# Fitting a nanobody to a sheet of mixed charge

How does a binder grip a β-sheet surface where greasy side chains lie among charged ones? It has to cover leucine and isoleucine while leaving nearby arginines and glutamates with either water or polar partners. That is the problem posed by our target, a Thermus scotoductus protein listed as Guanosine-3',5'-bis, of which this sequence may be a single domain.

Target: MATLEVLAQDRAGLLRDVMQVVAEAGKSALGSETRILGPIARIRLRLIVQDGERESLVQAIKSVKSVQEVRWV

Starting nanobody: QVQLVESGGRLVQTGGSLRLSCAASGDTFSLLIVGWFRQAPGKEREFVAAILWNVGIAYYADSVAGRFTISRDNAKNTVALQMNSLKPEDTAIYYCAAVLSDDYTLRFDYWGQGTQVTVSS

A model of the two together, with the target as the first chain:
């Protein structure tokens, strides 16, 4: 189990669009948390992923509108 | 724990420029967001600018957009605020502040002591 952290400019539909990418990758979040600070959103997702899947998921989520940083924490 | 120390505040004339610096020390690997806030006498503290530490993306208050630039210096542990076209309304104590990546909350919990900027007519 690993935690993925997304920093993005906040907007309507941000979490939905991130979760759509996660679902398209065949994953479900075991937990999620979103915090907002002004225009910045931090989304943390708990996921079960294999080591070989980590980078492709990061790149997929980076393609979501207004996402600025994605990393495993 | 991080410690933040501001420098560079001074008296300048209207229309002038000034560069503030914020030196971070301690657990700097945990920095997530570094920002600048200011407080004028008799007013509430207000947001000025912030930078995402790792990727360098910046955010600005409307009142300073186009005049101020926040950047991360080559030393990696310093953040600068370049202030151009200064107005008397920019007179304030300027504070550097930080959000750490390991904080449960997403808040500016770490603050410097401030540096005074005074813009004269």
């Amino acid at each position: 189990m690993a935690t993925l952290e997304v920093l993005a400019q906040d907007r309507a539909g941000l979490l939905r669009d991130v979760m759509q990418v996660v679902a398209e990758a065949g994953k479900s979040a075991l937990g999620s948390e979103t915090r907002i600070l002004g225009p910045i959103a931090r989304i943390r997702l708990r996921l079960i992923v294999q080591d070989g899947e980590r980078e492709s998921l990061v790149q997929a989520i980076k393609s979501v509108k207004s996402v600025q940083e994605v990393r495993w924490v | 724990q991080v410690q933040l120390v501001e420098s560079g505040g001074r008296l300048v004339q209207t229309g002038g420029s000034l560069r503030l610096s914020c030196a971070a020390s301690g657990d700097t690997f945990s920095l997530l967001i570094v920002g600048w806030f200011r407080q004028a006498p008799g007013k509430e503290r207000e947001f000025v600018a912030a930078i995402l530490w790792n990727v360098g993306i910046a955010y600005y208050a409307d009142s300073v957009a186009g005049r101020f630039t926040i950047s991360r210096d080559n030393a990696k542990n310093t953040v600068a605020l370049q202030m151009n076209s200064l107005k008397p309304e920019d007179t304030a104590i300027y504070y550097c502040a930080a959000v750490l990546s390991d904080d449960y909350t997403l808040r500016f919990d770490y603050w410097g002591q401030g540096t005074q900027v005074t813009v004269s007519s």

Every structure here is a prediction, and effects on binding are computed from those models, not measured. Residues are numbered sequentially along each chain, without an antibody scheme.

At the start, the nanobody's CDR1 loop touches target Leu7 and Ile40. CDR2 meets target Pro39, Ile40, Gln68 and Glu69, while CDR3 lies over Arg35 to Leu37 and makes backbone hydrogen bonds with Arg42 and Arg44. Each mutant is built on the best design so far, the template, and compared with it.

## 1. Y104E/L106F

What happens when CDR3 trades a tyrosine for glutamate and a leucine for phenylalanine? The mutant is expected to be a stronger binder, and it becomes the template.

Binder Phe106 keeps the leucine's contacts with target Arg35, Ile36, Leu37 and Arg42, and adds Leu7, Ile40 and Ala41. At binder position 104, the backbone hydrogen bond moves from target Arg42 to Arg35. A broad ring plausibly covers more greasy surface, and an acid suits the arginines, but we cannot divide the credit.

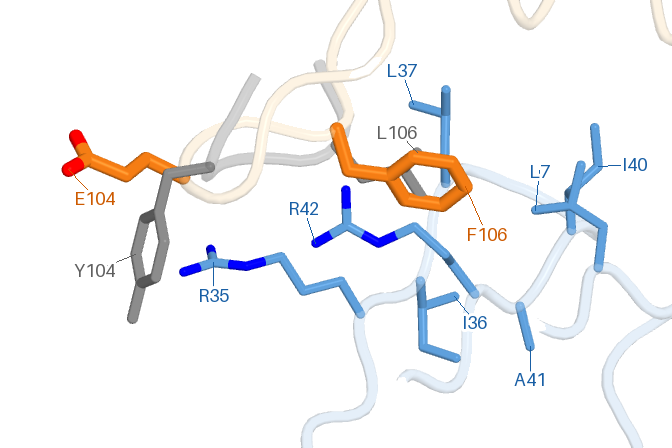
Y104E/L106F, with old side chains in gray, new ones in orange, and target residues including Leu7, Arg35, Leu37 and Ile40 in blue. Throughout, dashed lines are the polar contacts of just the one model drawn; the description keeps to bonds found in a majority of the models.

## 2. N54R

Does it matter if an asparagine in CDR2 becomes arginine? Predicted binding is about the same, so the template stays.

Binder Asn54 hydrogen-bonds to target Glu69. Arginine makes a salt bridge there instead, but also lies against target Arg71, where repulsion may cancel any gain.

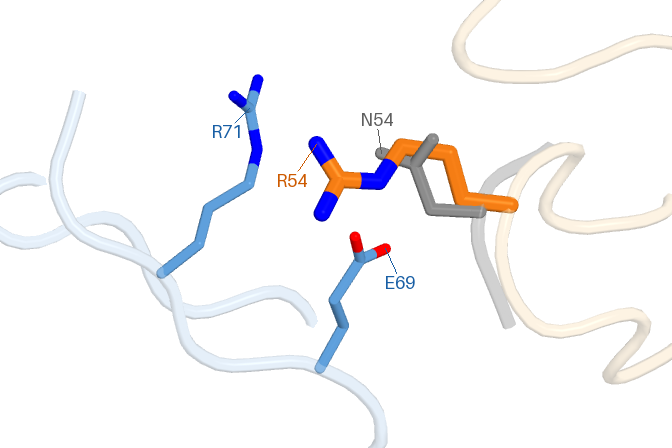
N54R beside target Glu69 and Arg71.

## 3. F108Y

What does one added hydroxyl on a CDR3 ring do? It gives what is expected to be a stronger binder, and Tyr108 is carried forward.

Either ring rests on target Leu37, and elsewhere binder Leu52 gains a contact with target Ile40. The interface may settle a little differently, but the contacts show no direct role for the hydroxyl.

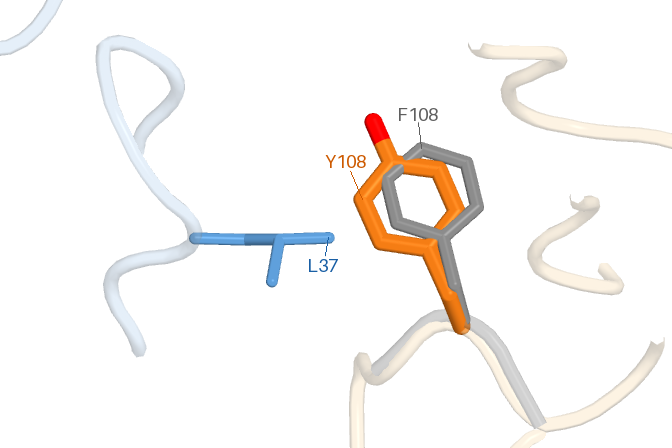
F108Y beside target Leu37.

## 4. N54R/T105E

Suppose the CDR2 arginine returns, along with a glutamate for threonine in CDR3? This pair is expected to bind more strongly, and both mutations join the template.

Binder Thr105 only grazes target Arg35, whereas Glu105 forms a salt bridge with it. Binder Arg54 again pairs with target Glu69 close to Arg71, and binder Glu104 gains a backbone hydrogen bond to target Arg42. Since N54R alone changed little, Glu105 is the likelier contributor, although it is not tested by itself.

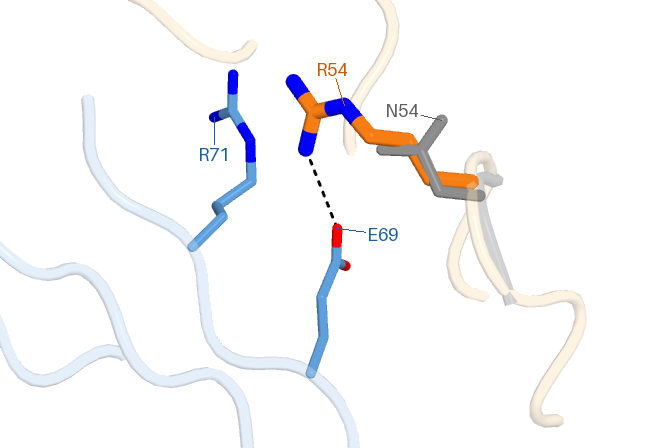
N54R with target Glu69 and Arg71.

## 5. I33V/I57T

What if two isoleucines shrink, to valine in CDR1 and threonine in CDR2? A stronger binder is expected, and this mutant takes over as template.

Binder Val33 still touches target Ile40. Binder Thr57 stays against target Gln68 and adds a hydrogen bond, a sensible match for an amide. Meanwhile binder Glu104 loses both a salt bridge with target Arg44 and a like-charge approach to target Glu33, and binder Phe106 leaves target Ala41. The new hydrogen bond may help, but it is one change among several.

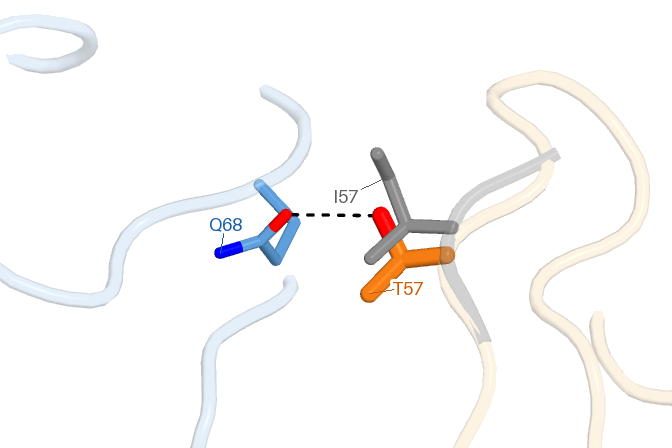
I57T beside target Gln68.

## 6. L32V/V99K

How does a shorter side chain in CDR1 fare alongside a lysine in CDR3? The mutant is expected to be a much weaker binder and is dropped.

Binder Val32 scarcely reaches target Leu7, which leucine covered. Binder Lys99 replaces a valine that only brushed target Leu37, and it brings positive charge near target Arg42. CDR3's backbone hydrogen bonds also rearrange, and its Phe106 loses target Leu7. Lost packing and repulsion could both contribute.

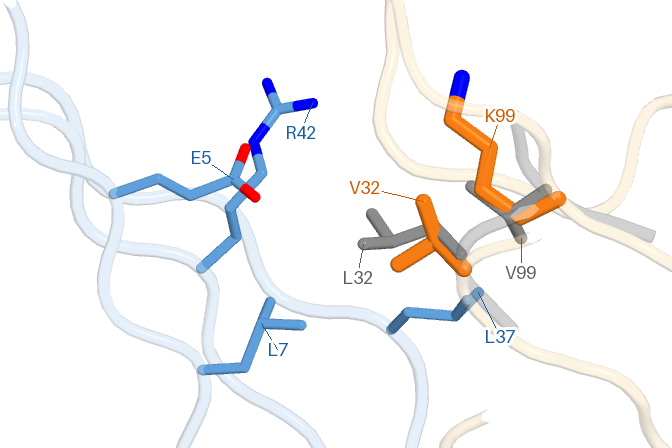
L32V/V99K with target Glu5, Leu7, Leu37 and Arg42.

## 7. L52I

Can CDR2 tell leucine from its isomer? It seems so: the isoleucine mutant is expected to be a weaker binder, and leucine stays.

Binder Leu52 touches target Ile40 and Gln68, while isoleucine keeps Gln68 but exchanges Ile40 for Leu7. With size and greasiness unchanged, the position of the branch probably matters.

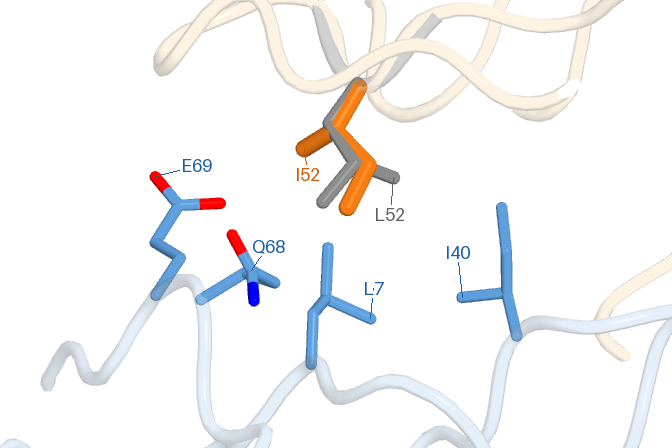
L52I among target Leu7, Ile40, Gln68 and Glu69.

## 8. S101E/Y108F

What follows if CDR3 gains another glutamate and its Tyr108 reverts to phenylalanine? Binding is predicted to weaken, so neither mutation is kept.

Binder Glu101 retains serine's backbone hydrogen bond to target Arg44 and adds a salt bridge with Arg71. Binder Phe108 still rests on target Leu37. These contacts do not explain the loss, though undoing the favorable F108Y may. An extra salt bridge does not guarantee a better design.

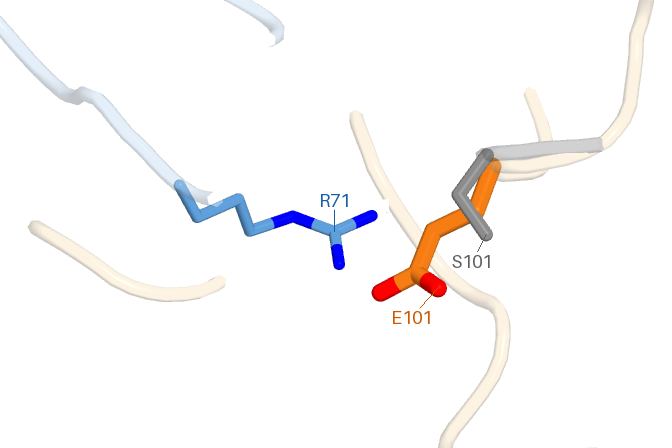
S101E beside target Arg71.

## 9. R54Y

How does tyrosine compare with arginine in CDR2? It is expected to make a far weaker binder, and the template stands.

Binder Arg54 lies against target Glu69 and Arg71, forming a salt bridge with the former. Tyrosine hardly meets Glu69. Because asparagine did about as well as arginine earlier, the missing ingredient is probably a polar link to Glu69, charged or not.

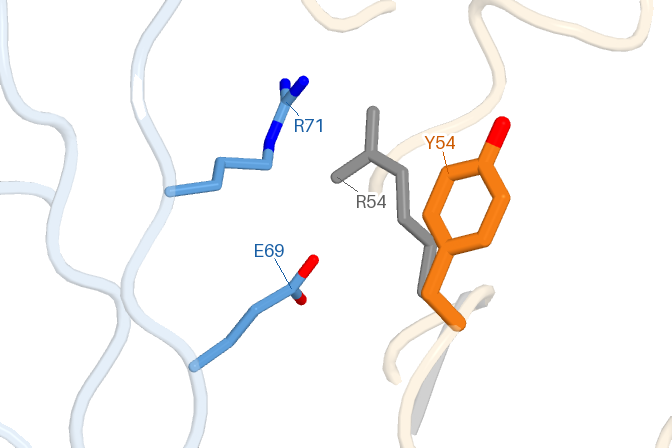
R54Y with target Glu69 and Arg71.

## 10. R54Y/Y59I

And if that tyrosine arrives while another in CDR2 becomes isoleucine? Again we expect a much weaker binder than the template.

Binder Ile59 touches the same target residues as Tyr59, namely Gln9, Pro39 and Ile40, while binder Tyr54 again lacks the bridge to target Glu69. R54Y could account for the whole loss, so we learn little about position 59.

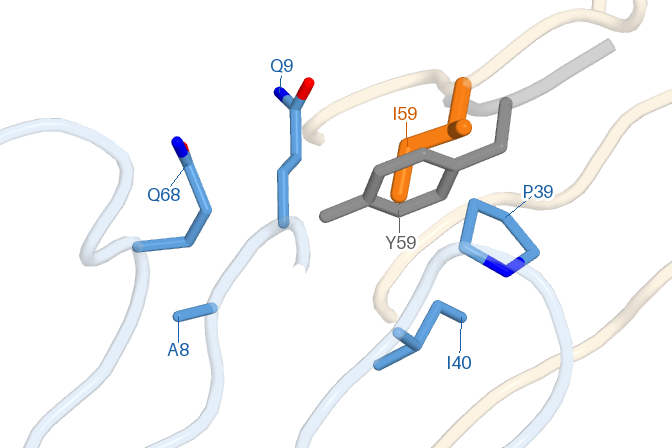
Y59I with target Gln9, Pro39, Ile40 and their neighbors.

## 11. V55T/E105D

What do two conservative swaps bring, valine to threonine in CDR2 and glutamate to aspartate in CDR3? Together they are expected to weaken binding greatly, and both are discarded.

Binder Thr55 keeps valine's contact with target Glu69 and adds hydrogen bonds, though binder Arg54 no longer packs against that residue. Binder Asp105, one methylene shorter than glutamate, loses the bridge to target Arg35 and finds no lasting partner. Lost reach is a plausible cause, but neither mutation is isolated.

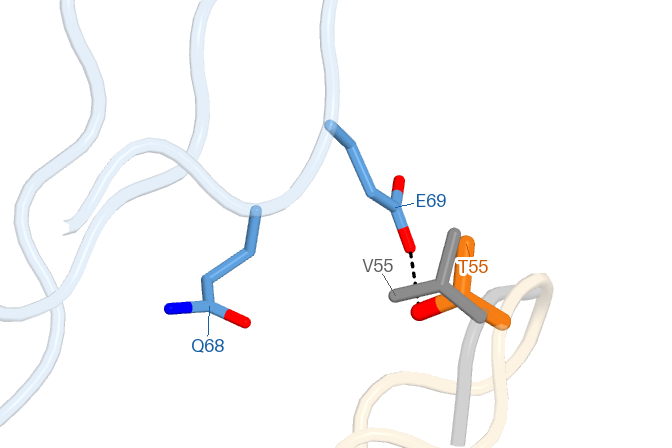
V55T beside target Gln68 and Glu69.

## 12. R54Y/E105Y

What if tyrosines replace one charged residue each in CDR2 and CDR3? The result is expected to be a far weaker binder and is set aside.

The salt bridges to target Glu69 and Arg35 both vanish, and each ring merely skims the former partner. Since R54Y is costly alone, the share due to E105Y is unknown.

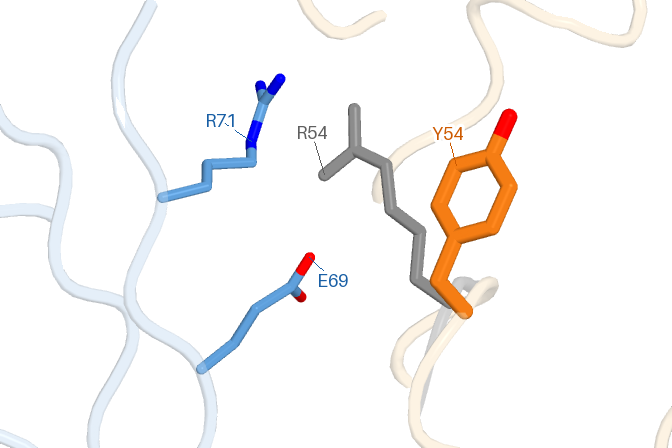
R54Y near target Glu69 and Arg71.

## 13. R54Q

Where does glutamine, polar but neutral, stand at this CDR2 position? It is expected to give a weaker binder, though the loss is smaller than with tyrosine. Arginine remains.

Binder Gln54 touches target Glu69 with neither arginine's salt bridge nor asparagine's hydrogen bond, and the contact with target Arg71 is gone. This supports the inference that a polar group must actually engage Glu69.

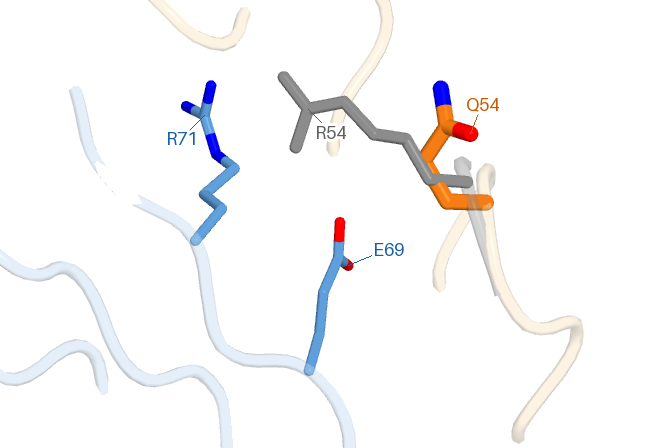
R54Q with target Glu69 and Arg71.

## 14. L52S/E105D

How about serine for the CDR2 leucine, paired with aspartate in CDR3? A much weaker binder is predicted, and the template is unchanged.

Binder Ser52 gives up packing against target Ile40 and Gln68 for a hydrogen bond to Glu69. Binder Arg54 loses its salt bridge, and binder Thr57 its hydrogen bond. This time Asp105 does reach target Arg35, so suspicion falls on the disturbed CDR2, without proof.

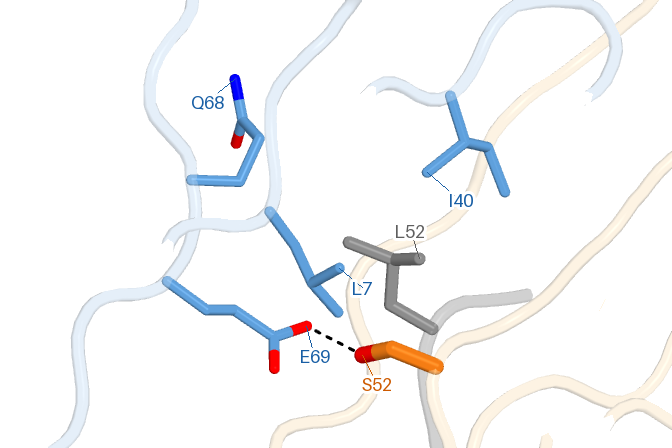
L52S among target Leu7, Ile40, Gln68 and Glu69.

## 15. L52M/Y59F

What if that leucine becomes methionine while a CDR2 tyrosine sheds its hydroxyl? The mutant is expected to be a comparable binder, so we keep the template.

Binder Met52 preserves the contacts with target Ile40 and Gln68 and extends to Leu7 and Ala8. Binder Phe59 still covers target Gln9, Pro39 and Ile40. Flexible methionine appears to fit and the hydroxyl seems dispensable, unless opposing effects cancel.

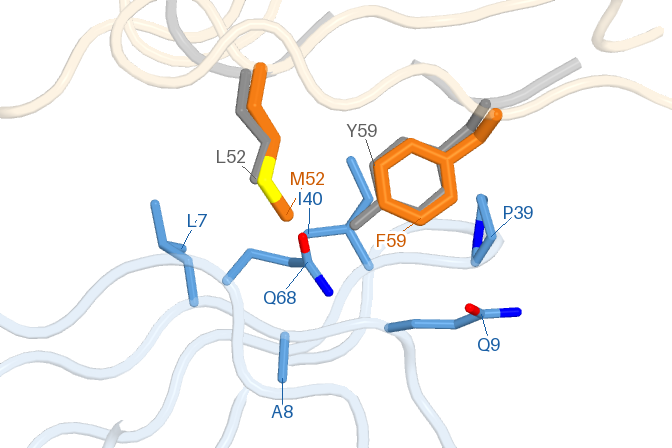
L52M/Y59F with target Leu7, Ala8, Gln9, Pro39, Ile40 and Gln68.

## 16. L52V/V55A

What comes of trimming two greasy side chains in CDR2? Expected binding is far weaker, and neither mutation is retained.

Binder Val52 no longer sits snugly on target Ile40 and Gln68, and binder Ala55 only brushes target Glu69, where valine packed. Binder Arg54 also loses contact with target Arg71. The loop probably leaves too much space unfilled.

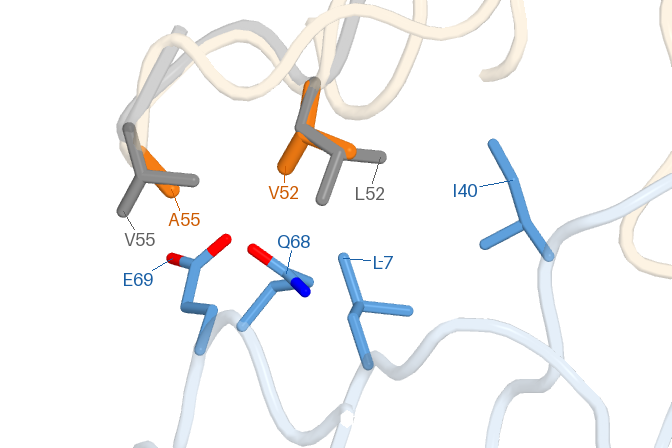
L52V/V55A with target Leu7, Ile40, Gln68 and Glu69.

## 17. L52F

Then what about a larger residue, phenylalanine, in place of the CDR2 leucine? This too is expected to be a much weaker binder, so leucine stays.

The ring still touches target Ile40 and Gln68. However, binder Arg54 leaves target Arg71, and binder Ser101 loses its backbone hydrogen bond to target Arg44. The added bulk may nudge other parts of the interface out of place.

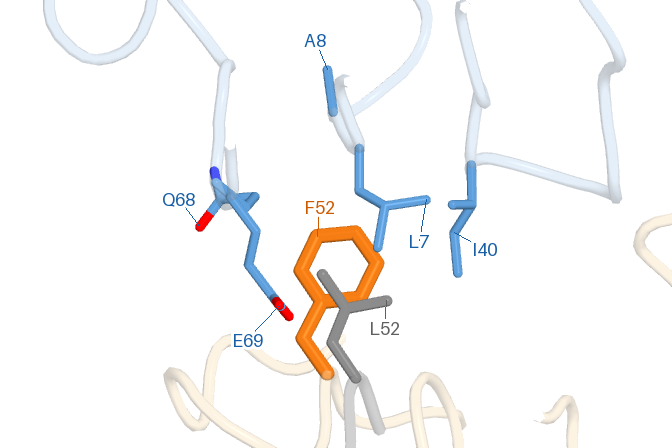
L52F among target Leu7, Ala8, Ile40, Gln68 and Glu69.

## 18. T57E/F106K

What do two new charges do, glutamate in CDR2 and lysine in CDR3? They yield a mutant expected to bind far more weakly, and it is not kept.

Binder Glu57 loses threonine's hydrogen bond to target Gln68. Binder Lys106 just grazes target Arg35, abandoning the broad patch that phenylalanine covered. The nanobody shifts on the target, and CDR3 loses its backbone hydrogen bonds to target Arg42. Removing a hydrophobic anchor is a likely cause, though T57E may contribute.

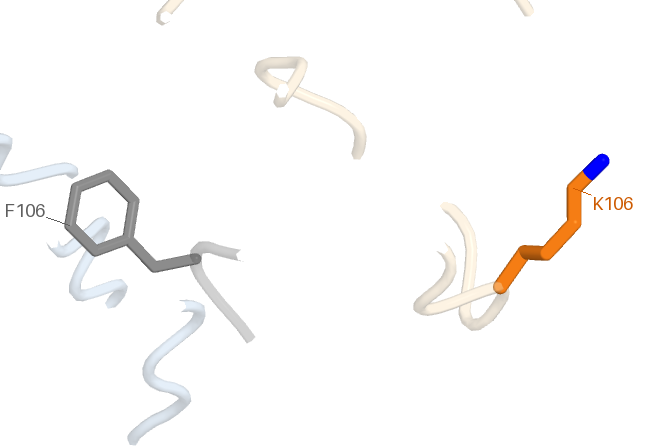
F106K, with the old binder laid onto the new pose and no target residue near enough to be drawn.

## What does this target want?

The best design is mutant 5, carrying I33V/N54R/I57T/Y104E/T105E/L106F/F108Y. It is expected to be a much stronger binder than the starting nanobody, and its interface is predicted with confidence.

Final sequence: QVQLVESGGRLVQTGGSLRLSCAASGDTFSLLVVGWFRQAPGKEREFVAAILWRVGTAYYADSVAGRFTISRDNAKNTVALQMNSLKPEDTAIYYCAAVLSDDEEFRYDYWGQGTQVTVSS

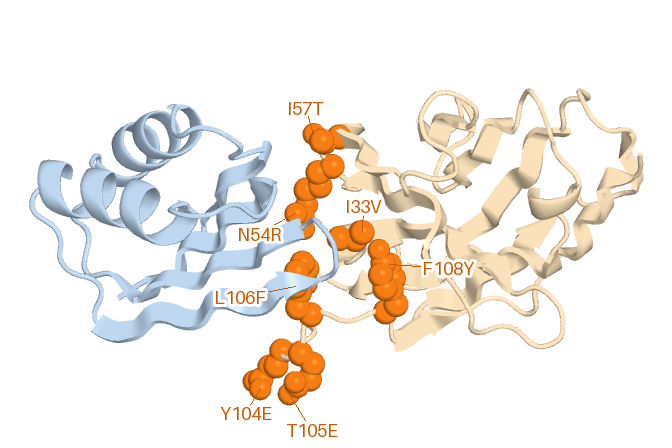
The whole final complex, with the target in pale blue, the binder in pale orange and side chains that differ from the start as orange spheres.

The predictions favor a hydrophobic center with well-placed polar partners around it. In CDR3, that means Phe106 spread over the target patch around Leu7, Leu37 and Ile40, Tyr108 on target Leu37, and Glu105 reaching target Arg35. Binder positions 101, 103 and 104 supply backbone hydrogen bonds with target Arg44 and Arg42.

In CDR2, they favor leucine, or perhaps methionine, at position 52 against target Ile40 and Gln68, and a residue at 54 that bonds to target Glu69, as arginine and asparagine do. The best design also sets Val55 on target Glu69, Thr57 on target Gln68 and a ring at 59 over target Pro39, while CDR1's Leu32 and Val33 cover target Leu7 and Ile40. Evidence for these last positions, as for 104 to 106, comes only from paired mutations.

The predictions disfavor isoleucine or phenylalanine at binder position 52, and tyrosine or glutamine at 54. Paired mutants also caution against shrinking binder residues 32, 52, 55 or 105, and against lysine at 99 or 106, near the target's arginines. On this surface, a new hydrogen bond or salt bridge seems most promising when the existing packing survives.